Designing a minibinder against a Shewanella Rap1a immunity protein domain-containing protein

The target is a Rap1a immunity protein domain-containing protein from Shewanella, or possibly one domain of it.

Target sequence: MKSVYRSFALLALPLLLICNNAKAEVDMGTYLNLCRASQDVCKLMFFSTVDGIKWGVLTNENYRGETDIKTQQHFFCWDELSKKSQSALFDEFFNSLNVNDFSSGTGAQLPLAYAVTASLKAKYPSCKK

Starting binder sequence: SKKREKLKETIKKLIKELTDMLENADELGLDPDEIESIQKQIAVLEAMLAALNNGAISVPEDF

The two are predicted to dock like this:
């Protein structure tokens, strides 16, 4: 039964796999084409990707024994990241994105979830010492 | 919600437009890379529509 595996499979998943398991793999080339076609679709895909990344990271922190939000800061600084609305994160992603690098060639084949994770990691690195 | 239903209608419209482009690929002069790009877009849009229908995706309030 597939639904049983979905309920249980979140216990040990890597961050990127958790972000992609419920959705078709989306590369940056396809994502950017959809962004040109509809900003609403563009934003929805981004918000859903960020939600998956956040839960993947929090799940991994729980497996490390970190169950308090104040201690779950090994990958992202949640103190700073949690202050940002999804729309603010969307704007930050596109402000830092060199669109030409991802519109064709090997850059267009990069998974959306990886690009978003890398962008968030660069802006909200660990604040755990 | 109204935003969720609007998004579904937008997605359905895009799927139709892209499918029509594929049906007219020869008349439009689409090369193989353009056809593949359109096929990938349709696949993603179909997955999003299914996720919206099943409640697997939430539409944020600040959307």
């Amino acid at each position: 039964m597939k639904s049983v595996y979905r309920s249980f499979a979140l216990l040990a998943l890597p961050l990127l796999l958790i972000c992609n398991n419920a959705k078709a793999e989306v590369d940056m080339g396809t994502y950017l084409n959809l962004c040109r076609a509809s900003q609403d679709v563009c934003k929805l895909m981004f918000f859903s990707t960020v939600d998956g990344i956040k839960w993947g990271v929090l799940t991994n922190e729980n497996y490390r024994g970190e169950t308090d939000i104040k201690t779950q800061q090994h990958f992202f600084c949640w103190d700073e990241l949690s202050k940002k609305s999804q729309s603010a994160l969307f704007d930050e992603f596109f402000n830092s994105l060199n669109v030409n690098d991802f519109s064709s060639g090997t850059g267009a084949q990069l998974p959306l979830a990886y690009a978003v994770t890398a962008s968030l990691k660069a802006k909200y690195p660990s604040c755990k010492k | 919600s109204k935003k969720r239903e609007k998004l579904k209608e937008t997605i359905k419209k895009l799927i139709k437009e892209l499918t029509d482009m594929l049906e007219n690929a020869d008349e439009l002069g689409l090369d193989p890379d353009e056809i593949e790009s359109i096929q990938k877009q349709i696949a993603v849009l179909e997955a999003m529509l299914a996720a919206l229908n099943n409640g697997a995706i939430s539409v944020p309030e600040d959307f």

All structures and binding effects described here are predicted by computation, not measured in the laboratory.

1. Swapped into the template (the best design so far, here the starting binder), K3R, Q41S and S58K are predicted to impair binding. Binder Q41, in helix 2, rests against target N33 and L34, whereas serine only grazes them and T30, and the binder shifts position. Position 3 has no steady contact either way, and position 58 only brushes target L44. Lost packing at 41 is a plausible cause, but the changes are not separated. The template stays.

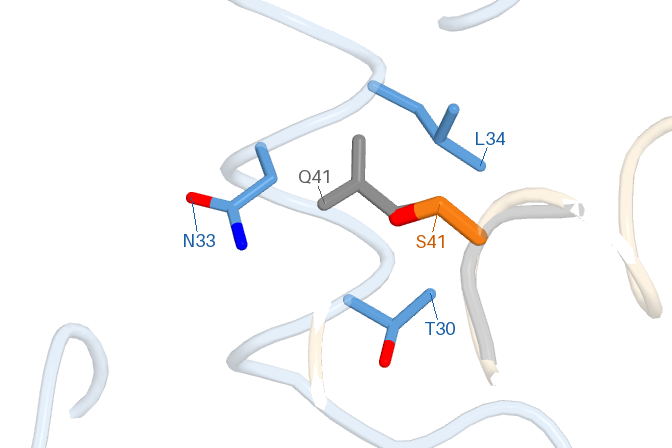
Q41S near target T30, N33 and L34, with the old binder laid onto the new pose; the old side chain is gray, the new one orange and target residues blue. The close-ups each come from a single predicted structure, whose polar contacts are dashed; a bond that most other predictions lack is treated as absent in the text.

2. Set against the template, L7F is predicted to underperform it. Both side chains reach from binder helix 1 to target D40 and L44. The aromatic ring finds no new partner and may be too bulky here, so leucine stays.

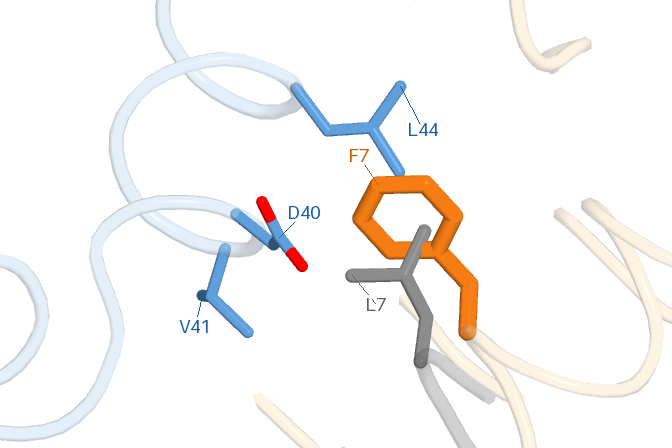
L7F with target D40, V41 and L44.

3. If F63L is engineered into the binder, the target is expected to find it a tighter partner. Both residues, at the end of the binder's tail, lie against target D40, K43, L44 and F47. The unchanged partners do not explain the gain, though a smaller, more flexible hydrophobic side chain may settle among them more easily. This variant becomes the template.

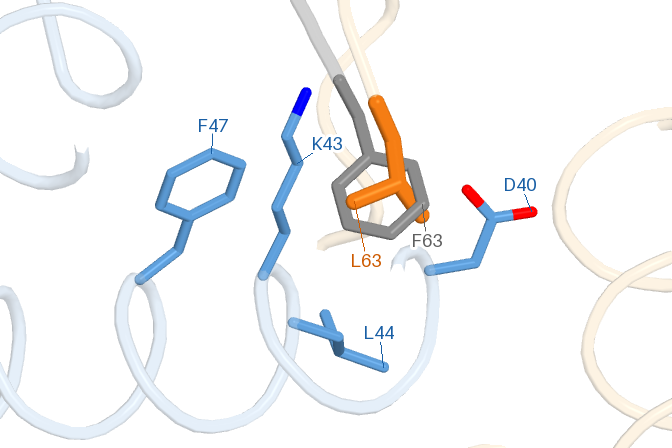
F63L with target D40, K43, L44 and F47.

4. My read on L63N: probably a large loss in predicted affinity. Where leucine nestles against target D40, K43, L44 and F47, asparagine leaves the binder without a reliable modelled placement. The two are similar in size, which suggests that the site needs a nonpolar surface more than mere filling. L63 is kept.

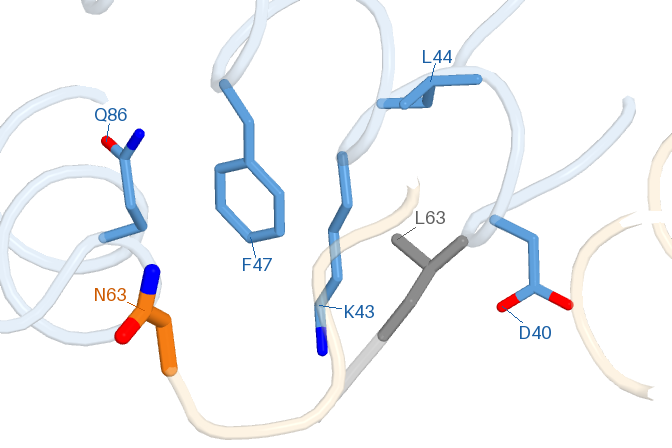
L63N laid onto the earlier design's pose, with target D40, K43, L44, F47 and Q86.

5. Introduced into the template, I57F is predicted to weaken binding. Isoleucine in the binder's tail leans on target L44, and phenylalanine reaches S48 as well. Touching more of the target need not help, and the contacts do not account for this loss. The change is dropped.

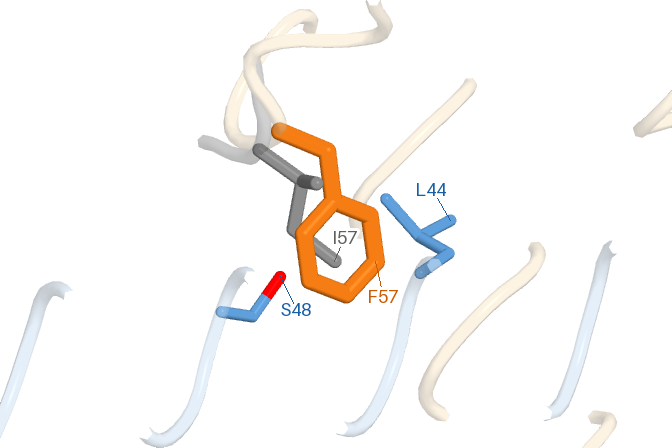
I57F with target L44 and S48.

6. The D62G variant is predicted to fall behind the template. Binder D62 hydrogen-bonds to target S87, but glycine holds no steady contact, and neighbouring L63 loses its packing on target F47. Glycine frees the backbone, so it may loosen the whole end of the tail. D62 stays.

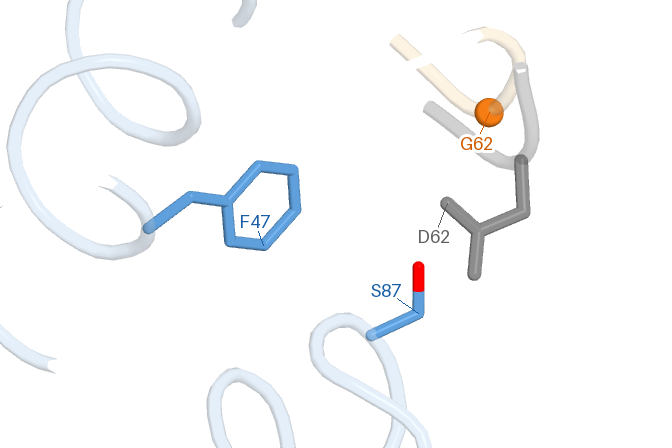
D62G with target F47 and S87.

7. With L14M built in, the binder is expected to be about as tight a partner as before. Leucine in helix 1 meets target A37, and the longer methionine extends to S38 and V41 too. The cost of ordering a flexible side chain may offset that extra reach. The template keeps leucine.

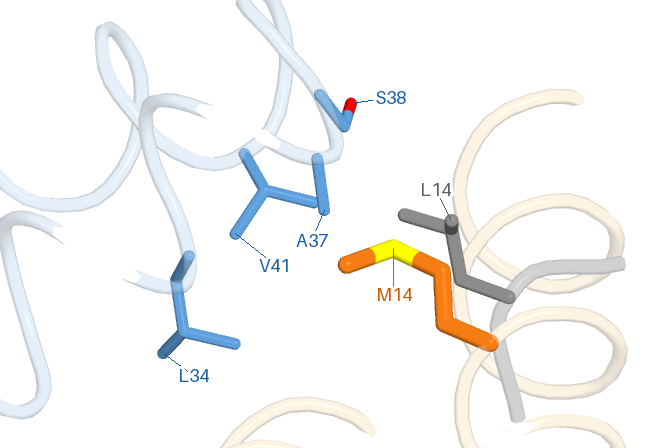
L14M with target L34, A37, S38 and V41.

8. For L45I, the prediction points to a loss in affinity. Both isomers sit in binder helix 2 against target L34, so the contacts offer no explanation. Isoleucine branches closer to the backbone, which may suit this spot less well. L45 remains.

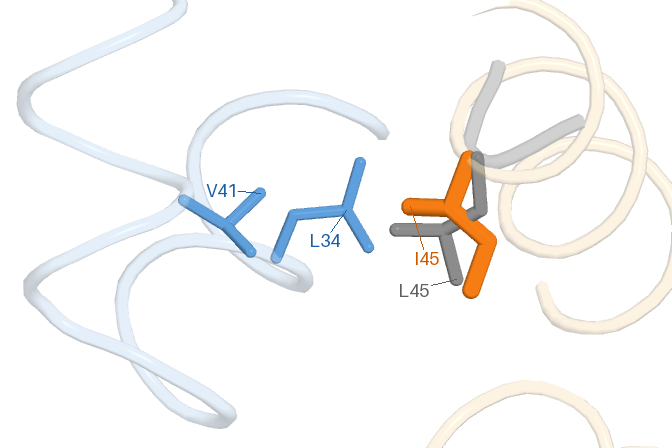
L45I with target L34 and V41.

9. Swapped in together, E9K, V44T and M48L boost predicted binding. Binder position 9 has no steady target contact before or after. In helix 2, T44 keeps valine's contacts with target L34 and M45 but not V26, while L48 keeps methionine's contact with M45 but not V41 or L44. Binder I57 gains packing on target S48. The helix may seat better, although the contacts do not show why, and no single change can take the credit. All three enter the template.

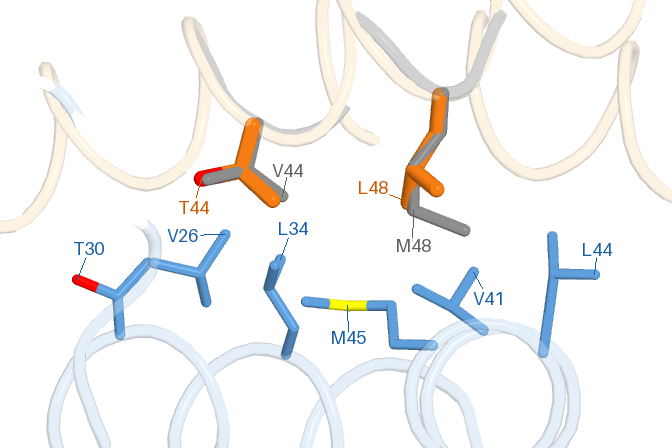
V44T and M48L with target V26, T30, L34, V41, L44 and M45.

10. The set E23K, S37D and S58D is predicted to underperform the template by a wide margin. Binder S37, in helix 2, hydrogen-bonds to target N33, which aspartate hardly reaches. Binder position 23 has no steady contact, and 58 only skims target L44, before and after. The lost bond is the clearest suspect, though it is not tested alone. None of the three is kept.

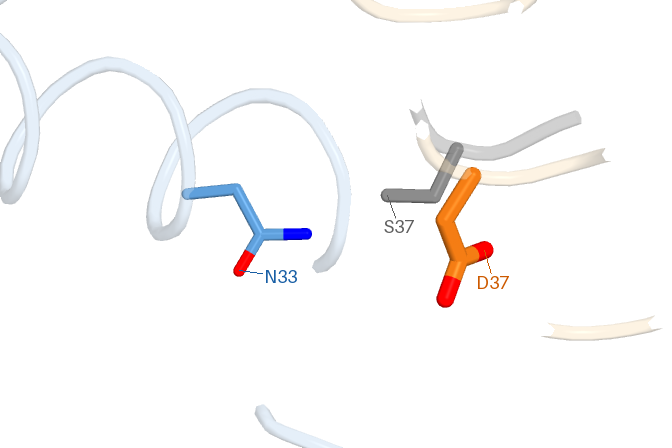
S37D with target N33.

11. If L7I goes into the binder, the target is expected to hold it about as tightly. Isoleucine retains leucine's contacts with target D40 and L44 and adds V41, while binder I57 loses target S48. Taken with L7F, this suggests that the site accepts either aliphatic shape more readily than a ring. The template is unchanged.

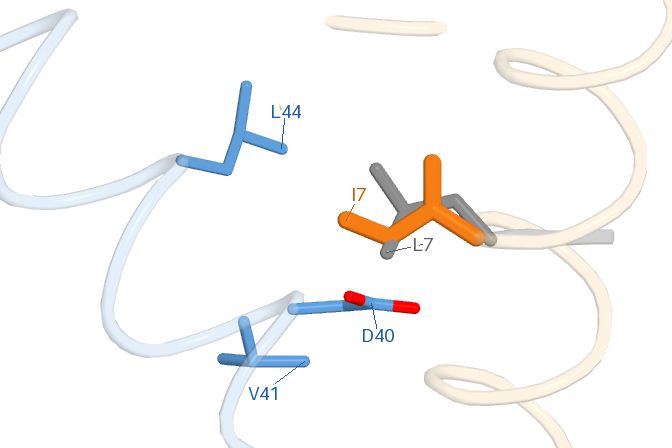
L7I with target D40, V41 and L44.

12. My read on L52I: probably a gain in predicted affinity. Both residues press on target L44 from binder helix 2, and the contact differences lie elsewhere. Binder K3, in helix 1, forms a salt bridge with target D40, while binder P60 comes off target F47. A small readjustment that pairs those charges may underlie the gain. I52 is carried forward.

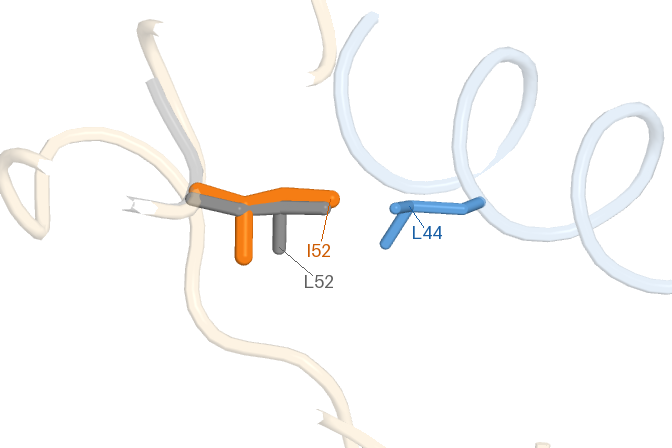
L52I with target L44.

13. Placed in the template, K3H, T44Y and L48F are predicted to impair binding severely. In the template, K3 pairs with target D40, T44 sits against target V26, L34 and M45, and L48 lightly touches target V41, L44 and M45. The variant has no dependable modelled position on the target. Two large rings may crowd the interface, and histidine, being mostly uncharged, is a poor stand-in for lysine, but these effects cannot be separated. The template stays.

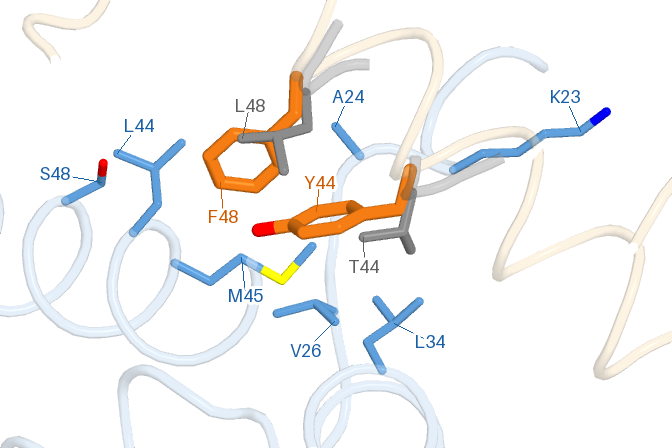
T44Y and L48F with target K23, A24, V26, L34, L44, M45 and S48.

14. Compared with the template, Q41M is predicted to roughly match it. Methionine covers target N33 and L34 as glutamine does, and binder L45 picks up target V41. Since the amide seems dispensable, reach probably matters more than polarity here. Q41 is retained.

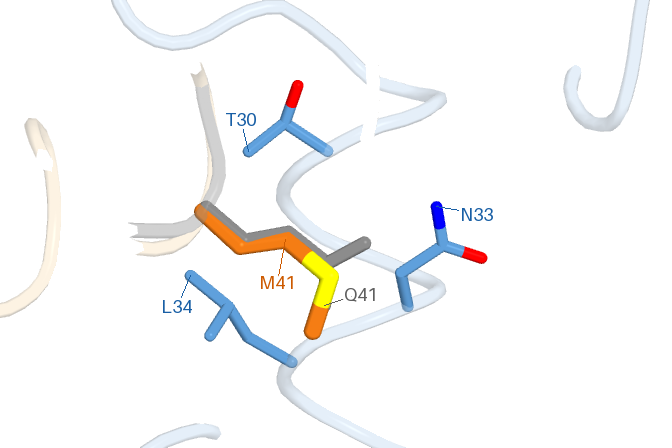
Q41M with target T30, N33 and L34.

15. With K3R, S37D and K40E engineered in, the binder is expected to be a much looser partner. R3 only grazes target D40, and D37 loses serine's hydrogen bond to target N33. In helix 2, binder K40 forms a salt bridge with target D27, whereas E40 pairs with target K23 instead. The new pair apparently cannot replace the polar links lost. S37D also appears in variant 10, which adds suspicion but not proof. All three are discarded.

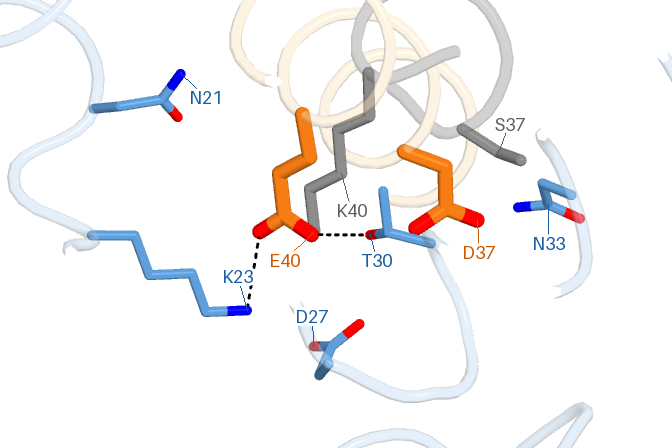
K40E and S37D with target N21, K23, D27, T30 and N33.

16. For Q41N, I read the prediction as a probable loss in affinity. Asparagine keeps the amide but is one carbon shorter, and it holds target L34 while losing N33. This agrees with the serine and methionine variants: position 41 seems to need enough length to cover both. Glutamine stays.

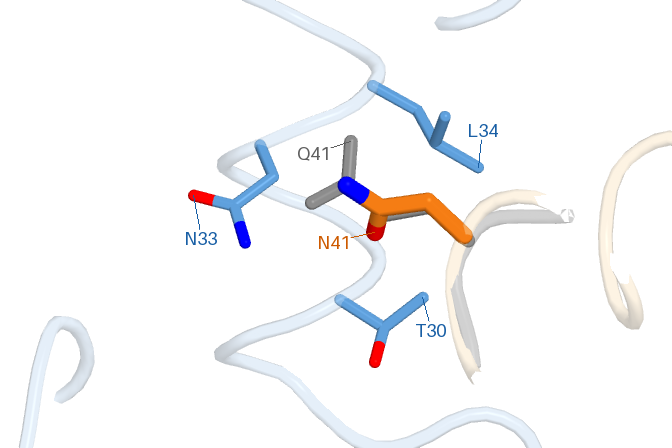
Q41N with target T30, N33 and L34.

17. Swapped into the template, K9E leaves predicted binding essentially unaltered. Neither residue in binder helix 1 makes steady contact with the target. Because this undoes one change from variant 9, that gain probably comes from V44T, M48L or both. The template keeps K9.

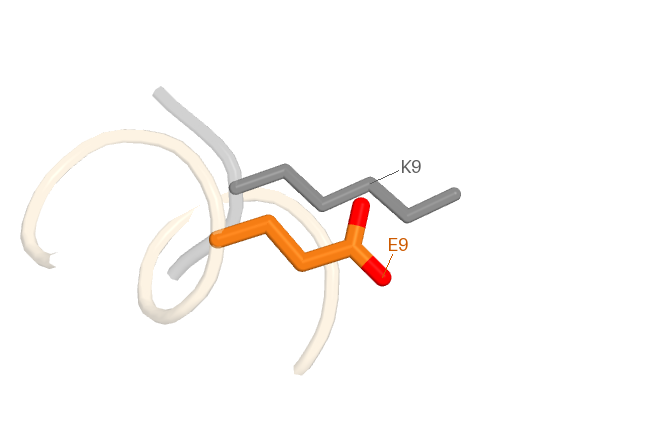
K9E, with no target residue close enough to be drawn.

The best design overall is variant 12, which carries E9K, V44T, M48L, L52I and F63L. It has a confidently modelled interface and is predicted to bind far better than the starting binder.

Final binder sequence: SKKREKLKKTIKKLIKELTDMLENADELGLDPDEIESIQKQIATLEALLAAINNGAISVPEDL

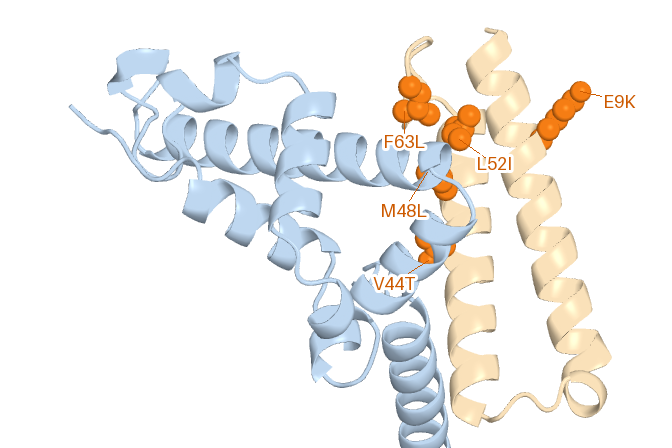
The whole final complex, with the target pale blue, the binder pale orange and side chains that differ from the start as orange spheres.

The predictions favor moderately sized, mostly aliphatic side chains against this target's helical surface. Binder L7, I52, I57 and L63 gather around target L44, with L63 also covering D40, K43 and F47. Binder L14 meets target A37, L45 meets L34, and the compact T44 lies against V26, L34 and M45, with leucine nearby at binder position 48. Shape matters locally: leucine is preferred at 45 and isoleucine at 52, while either serves at 7. Position 41 does best with glutamine or methionine, long enough to span target N33 and L34.

Around this core, the predictions favor keeping binder K3 and K40 opposite target D40 and D27, and binder S37 opposite target N33, although changes there come only in combinations. They weigh against phenylalanine at binder positions 7, 57 and 63, asparagine at 41 or 63, and glycine at 62. Less certainly, they also discourage aspartate at 37 and paired aromatic rings at 44 and 48.